The target is a bacterial DUF1330 domain-containing protein: MSVLVLVQGNPKPDKAEILQQYQQVARAVIGKHGGQPVARGSGIGSLHGAHKWQVGIVIRFPDEASVRAWYADPDYQKVLPLRDQAYGEGELEITMFQE

The starting design is an 83-residue minibinder: SKHIKVLEEAKNAEEIYDFLAEVILKLLKEKKISKEDKKELNRLLFRLNNLVEDAWFSGDDEISEEIIELFYEVMKEYEKIKN

Predicted structure:
Amino acid sequence: MSVLVLVQGNPKPDKAEILQQYQQVARAVIGKHGGQPVARGSGIGSLHGAHKWQVGIVIRFPDEASVRAWYADPDYQKVLPLRDQAYGEGELEITMFQE
Amino acid sequence: SKHIKVLEEAKNAEEIYDFLAEVILKLLKEKKISKEDKKELNRLLFRLNNLVEDAWFSGDDEISEEIIELFYEVMKEYEKIKN
């Protein structure tokens, strides 16, 4: 059964070069593992909770094993320092749930 | 100029995205780039990143008005920095 991956983030506007490098690799590895882009939106406010997310996306994978294979992929793991610089601590959440 | 040919000859938006990214990243490496120019290039790259992501999610490779507008904004900054 497919798994939805939700990404909520506040990418730093002054880190666009680093973000671009990360995103290019992330898209490739997500695709390699069967991830399909479902939806992307810009933040328009919070109805409840502390965070005001600037970006929200949904990606569908075939199963949980595929999600974990994407996340563990050495090519993806190599760009995590770039991701951390582009977002910063507490400004990115990536969660899974069963469809 | 020769850069206009890129826009005129592009078969899809991806070709324009790739070209603009290359131009912006090269300009960001200029030795004498002002802080103001660097800030503007970063803003343009941030906008480009969003367009590329939107295209990936939509599956749309058409050359939109927004990418054409961004193309001309990048070329304006290129001329300013190179002249």
């Amino acid at each position: 059964m497919s798994v939805l991956v939700l990404v909520q983030g506040n990418p730093k506007p002054d880190k666009a070069e680093i973000l671009q490098q990360y995103q290019q690799v992330a898209r490739a590895v997500i695709g390699k593992h069967g991830g399909q882009p479902v939806a992307r939106g810009s933040g328009i406010g919070s109805l409840h909770g502390a965070h005001k997310w600037q970006v929200g996306i949904v990606i569908r994978f075939p199963d949980e094993a595929s999600v974990r294979a994407w996340y563990a992929d050495p090519d993806y793991q190599k760009v995590l320092p770039l991701r951390d610089q582009a977002y910063g601590e507490g400004e990115l959440e990536i969660t899974m749930f069963q469809e | 100029s020769k850069h206009i040919k890129v826009l005129e000859e592009a078969k899809n938006a991806e070709e324009i995205y790739d070209f603009l990214a290359e131009v912006i990243l090269k300009l960001l490496k200029e030795k004498k780039i002002s802080k103001e120019d660097k800030k503007e290039l970063n803003r343009l790259l941030f906008r480009l990143n969003n367009l590329v992501e939107d295209a990936w999610f939509s599956g749309d490779d058409e050359i939109s008005e927004e990418i054409i507008e961004l193309f001309y904004e990048v070329m304006k900054e290129y001329e300013k920095i190179k002249n």

The site runs from a target loop (P11 to D14), along a helix bearing E17, Q20, Q23 and R27, onto strands carrying P37, R40, I57 and I59. The binder meets it mainly with helix 3, where W56 and F57 cover nonpolar surface and E53 and D54 pair with the target's arginines.

All structures and binding outcomes here are computed, not measured. Each candidate modifies the incumbent, the best design so far, and changes are always to the binder.

## Candidate 1

What happens with N to D at position 42, F to N at 46 and S to E at 64? Computed binding goes up, making this the incumbent. N46 gives up the phenylalanine's packing on target P11 and P13 but hydrogen-bonds to the P13 backbone. D42 still rests on target D14, and E64 has no steady partner. The new bond may help, though its effect is not isolated.

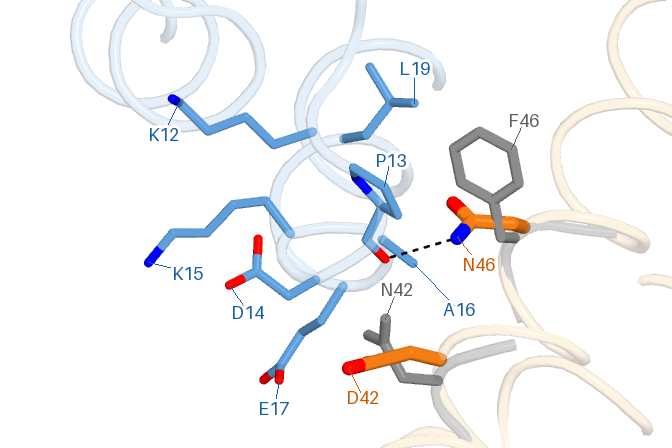
F to N at 46 and N to D at 42 near target P13, D14 and A16, with old side chains gray, new ones orange and target residues blue. The close-ups each come from a single predicted structure, whose polar contacts are dashed; some don't hold up in repeat predictions, and the text doesn't count them.

## Candidate 2

How about L to V at position 25, N to D at 46 and N to E at 49? The predicted effect is strongly negative, and no reliable pose emerges. Both asparagines had hydrogen-bonded to target backbone, at P13 and A16. Carboxylates cannot donate such bonds, a plausible cause.

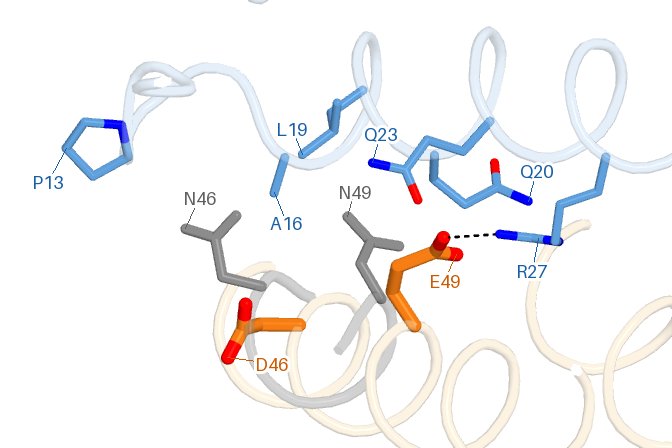
N to E at 49 and N to D at 46, with target P13, A16 and Q20.

## Candidate 3

What comes of I to L at position 16, F to V at 19, V to E at 52 and Y to K at 78? The candidate ranks higher and becomes the incumbent. Where valine only grazed target R27, E52 forms a salt bridge with it and a hydrogen bond to target Q20. In helix 4, K78 newly pairs with target E17, and E64 now reaches target R27. Positions 16 and 19 stay off the interface, so matching charges seem the likeliest benefit.

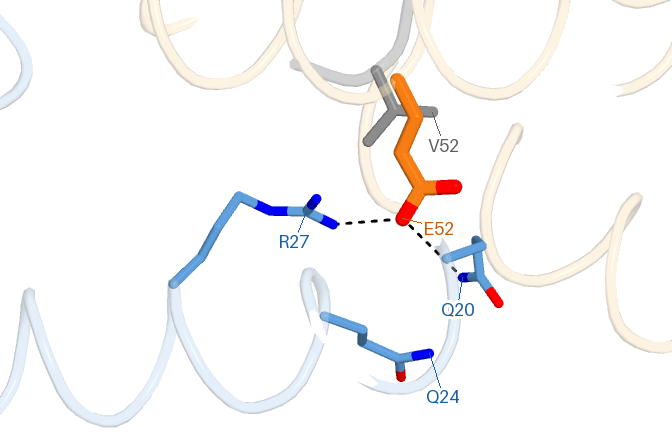
V to E at 52, with target Q20, Q24 and R27.

## Candidate 4

What about L to H at position 45, N to D at 46, E to K at 53 and F to K at 57? This ranks far worse, and the model cannot place it with confidence. The lysines replace a partner of target R27 and a ring that covered the strands. Positive charge probably sits badly beside the target's R27 and R40.

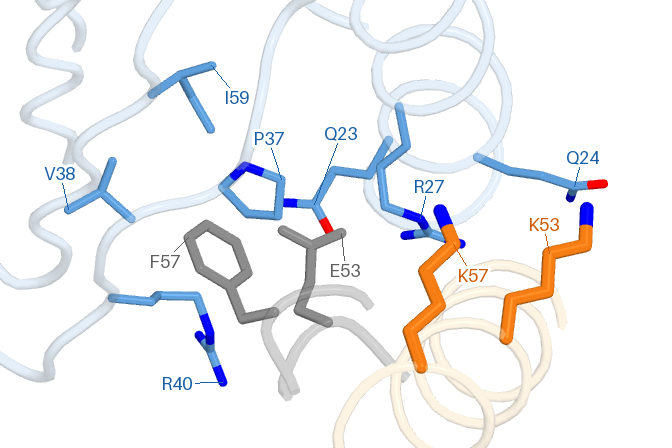
F to K at 57 and E to K at 53, laid onto the earlier pose, with target R27, P37 and R40.

## Candidate 5

How do A to P at position 13, N to V at 49 and M to K at 75 fare? Together they are predicted to be deleterious. V49 packs on target L19 and Q20 but cannot keep the asparagine's hydrogen bond, which in the incumbent goes to target Q23. Binder D42 also ends up near the like-charged target E17. K75 still touches that glutamate and the new proline has no steady contact, leaving the cause uncertain.

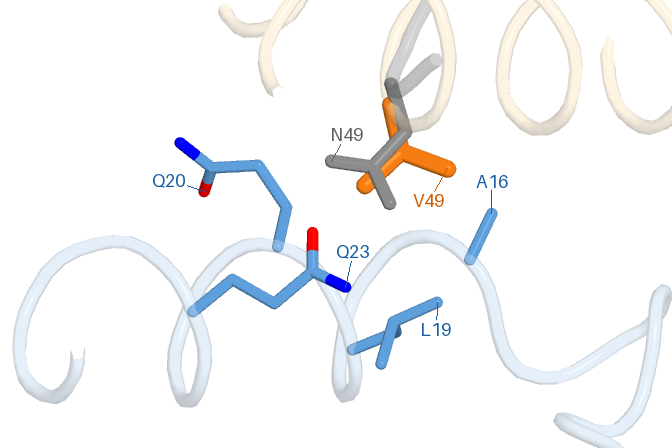
N to V at 49, with target L19, Q20 and Q23.

## Candidate 6

What follows from W to Y at position 56, E to P at 64 and V to T at 74? Computed binding drops sharply. The smaller ring keeps target R27 and P37 but no longer reaches I30 or I59. Proline removes a salt bridge to target R27 and may distort helix 4, while position 74 loses only a faint contact. Either of the first two could explain the drop.

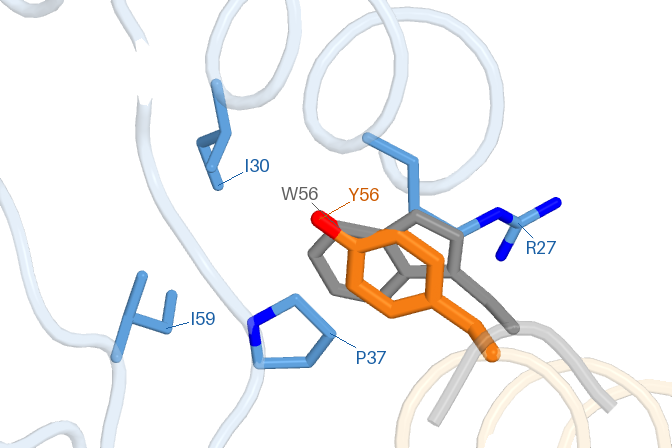
W to Y at 56, with target R27, I30, P37 and I59.

## Candidate 7

And E to K at position 22, N to M at 46 and M to K at 75? The predicted effect is positive, and all three carry forward. M46 trades a backbone hydrogen bond for packing on target P11, P13, A16 and L19. A flexible, nonpolar chain suits that patch and probably drives the gain, since K22 makes no steady contact and K75 only brushes target E17.

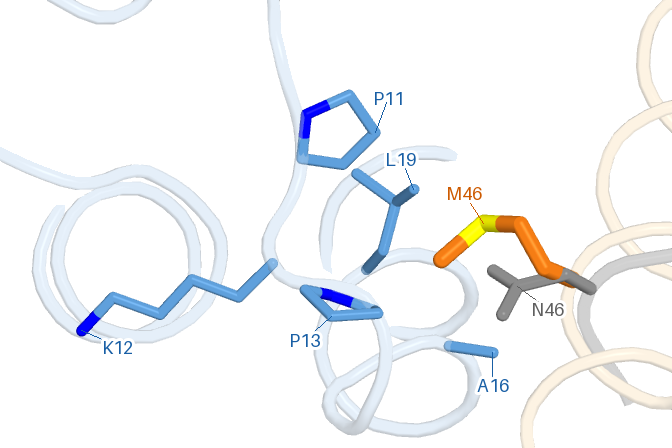
N to M at 46, with target P11, P13, A16 and L19.

## Candidate 8

What do E to K at position 30, N to V at 49 and E to D at 69 do? They are predicted to be neutral, so the incumbent stays. Positions 30 and 69 lie off the interface. V49 again loses the bond to target Q23, but packing on A16 and L19 may compensate. Valine alone therefore need not explain candidate 5.

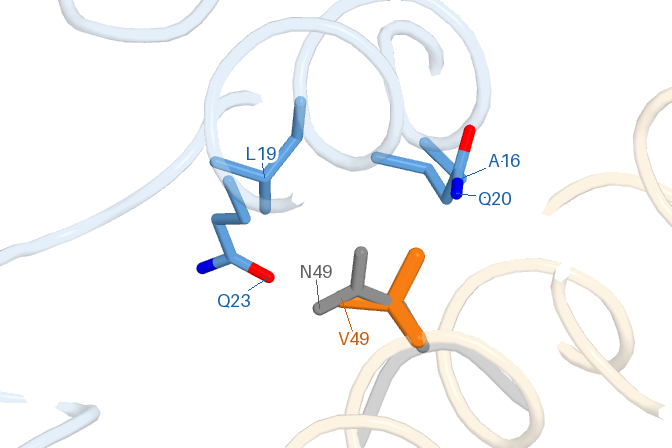
N to V at 49, with target A16, L19 and Q23.

## Candidate 9

How about E to K at position 30, R to L at 43 and I to A at 68? The ranking is about the same, and none is kept. Only position 68 touches the target, and alanine reduces its packing on Q24 to a graze. That contact appears dispensable.

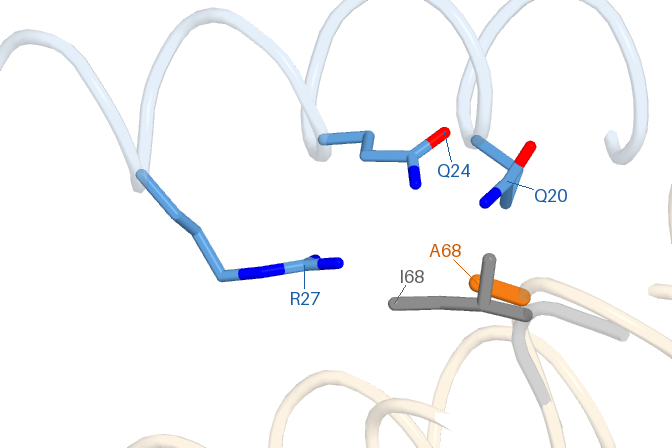
I to A at 68, with target Q20, Q24 and R27.

## Candidate 10

What happens with M to W at position 46, N to Q at 50 and K to R at 78? The candidate ranks much lower. W46 touches the same target residues as methionine, though its bulk may fit less well. Q50 loses the hydrogen bond to target R40, and R78 the salt bridge to target E17. Both polar contacts seem to depend on side-chain geometry as well as chemistry.

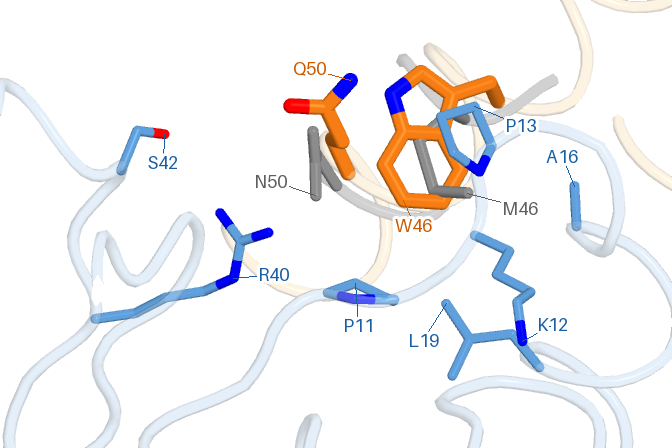
M to W at 46 and N to Q at 50, with target P13, L19 and R40.

## Candidate 11

What about D to G at position 42, E to Q at 53, F to L at 71 and K to M at 78? These are predicted to be strongly deleterious. Q53 holds target R27 by a hydrogen bond in place of a salt bridge. L71 and M78 both let go of target E17, and G42 leaves target D14. The losses probably add up.

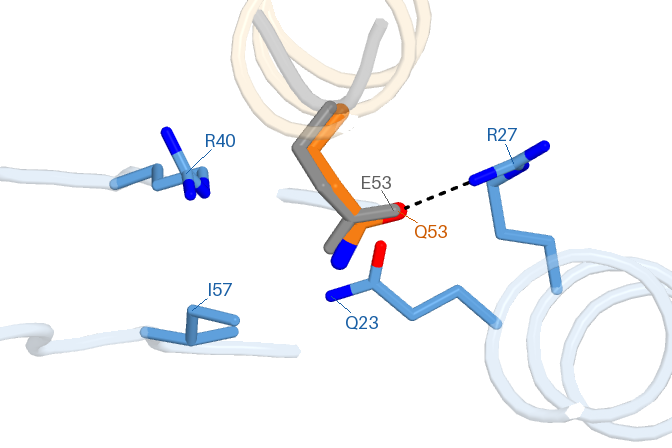
E to Q at 53, with target Q23, R27 and R40.

## Candidate 12

How do E to K at position 53, F to D at 57, I to S at 68 and K to N at 78 fare? Computed binding falls steeply, with no dependable pose. The changes remove the partners at 53 and 78 for target R27 and E17, and swap the strand-covering ring for a charge. As in candidate 4, positions 53 and 57 change together, so their effects cannot be separated.

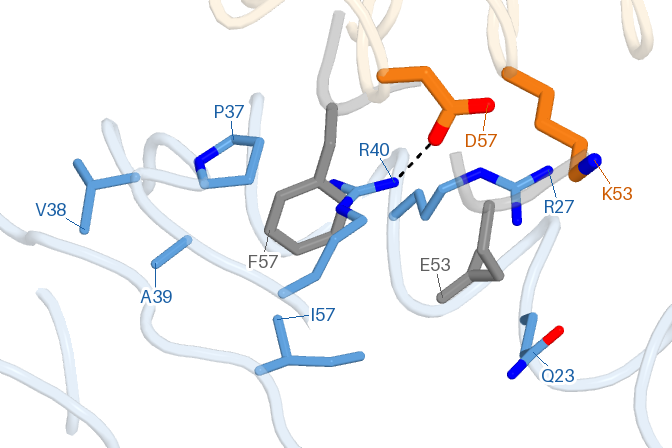
F to D at 57 and E to K at 53, with target R27, P37, R40 and I57.

## Candidate 13

What comes of N to S at position 50, E to Y at 52, D to E at 54 and E to S at 64? The predicted effect is heavily negative. S50 and E54 scarcely reach target R40, and binder E53 switches its salt bridge to that arginine. With the acids at 52 and 64 gone, target R27 has no salt bridge left, likely a major cost.

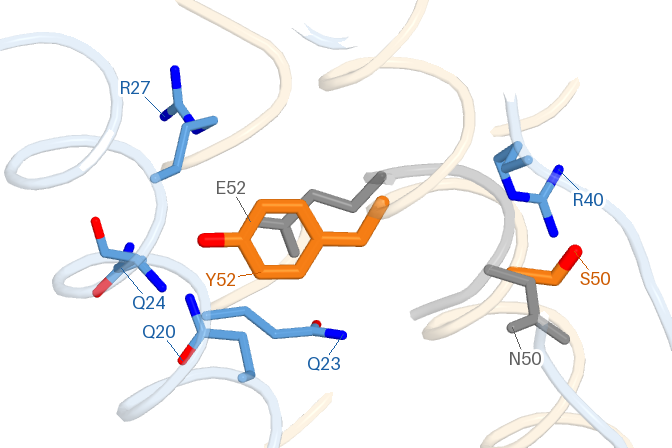
E to Y at 52 and N to S at 50, with target Q20, R27 and R40.

## Candidate 14

And D to N at position 42, I to M at 68, F to G at 71 and K to V at 75? This ranks far lower, and its placement is uncertain. N42 was present at the start and position 68 has tolerated alanine, so suspicion falls on G71. It removes packing on target E17 and Q20 and may destabilize helix 4.

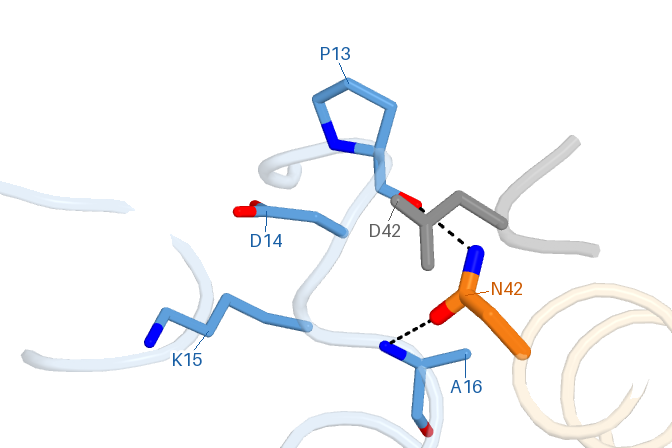
D to N at 42, with target P13, D14 and A16.

## Candidate 15

What do E to W at position 53, W to D at 56, K to R at 75 and K to N at 78 do? Computed binding goes down. W53 hydrogen-bonds to target Q23 and packs broadly, and R75 bonds to target Q21. These gains apparently fail to cover the lost salt bridges at 53 and 78 and the retreat of D56 from target I30, P37 and I59.

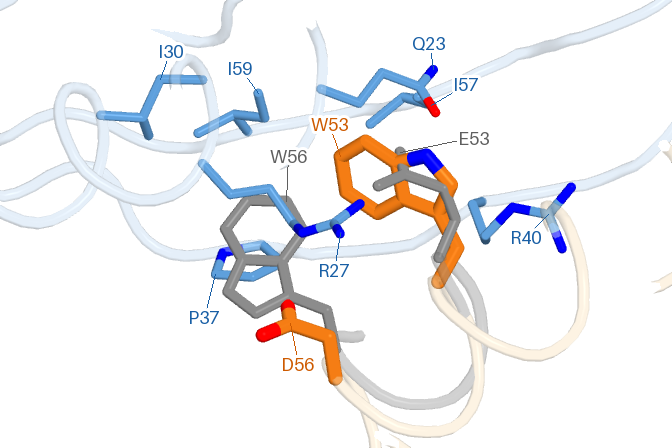
E to W at 53 and W to D at 56, with target Q23, R27, I30 and P37.

## Candidate 16

How about L to R at position 45, E to D at 52, E to R at 53 and F to I at 71? The candidate ranks far worse and yields no trustworthy pose. R53 would bring positive charge between the target's R27 and R40, while the shorter D52 may fall short of target Q20 and R27. Packing on target E17 from 45 and 71 is also at risk.

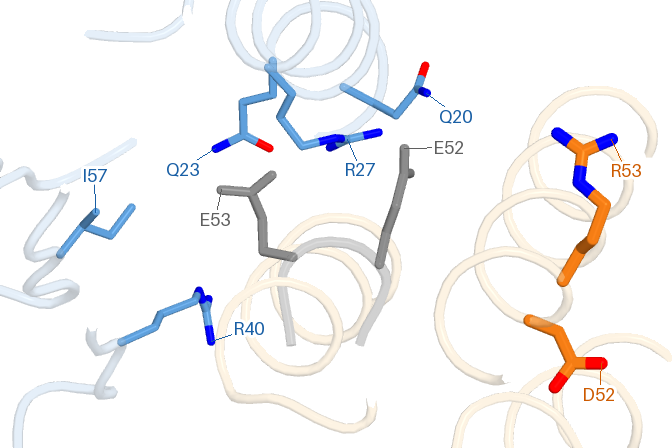
E to R at 53 and E to D at 52, laid onto the earlier pose, with target Q20, R27 and R40.

## The resulting design

Candidate 7, which includes the changes from candidates 1 and 3 with methionine now at 46, is the best overall. It ranks far above the start and has a confidently predicted interface: SKHIKVLEEAKNAEELYDVLAKVILKLLKEKKISKEDKKELDRLLMRLNNLEEDAWFSGDDEIEEEIIELFYEVKKEKEKIKN

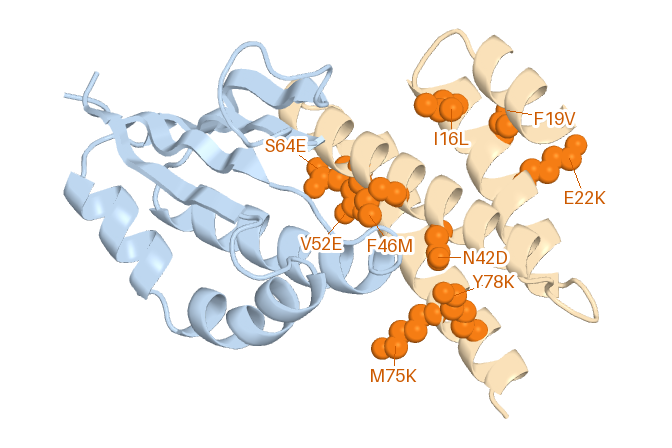
The final complex, with the target pale blue, the binder pale orange and side chains that differ from the start as orange spheres.

## What this target wants

Because changes came in groups, preferences at single positions are inferences. The predictions favor nonpolar contact at both ends of the site: binder M46 on the target's P11, P13, A16 and L19, and binder W56 and F57 over the target's I30 and strands.

Between them, they favor matched polar groups. Binder E52, E53 and E64 surround target R27, while binder N50 and D54 hold target R40. On helix 4, F71 packs on target E17 and Q20, and K78 pairs with that glutamate. Positions 49 and 68 look more forgiving.

The predictions argue against positive charge at 53, smaller or charged side chains at 56 and 57, and loss of the ring at 71. Even conservative swaps at 50, 54 and 78 lose their modelled polar contacts.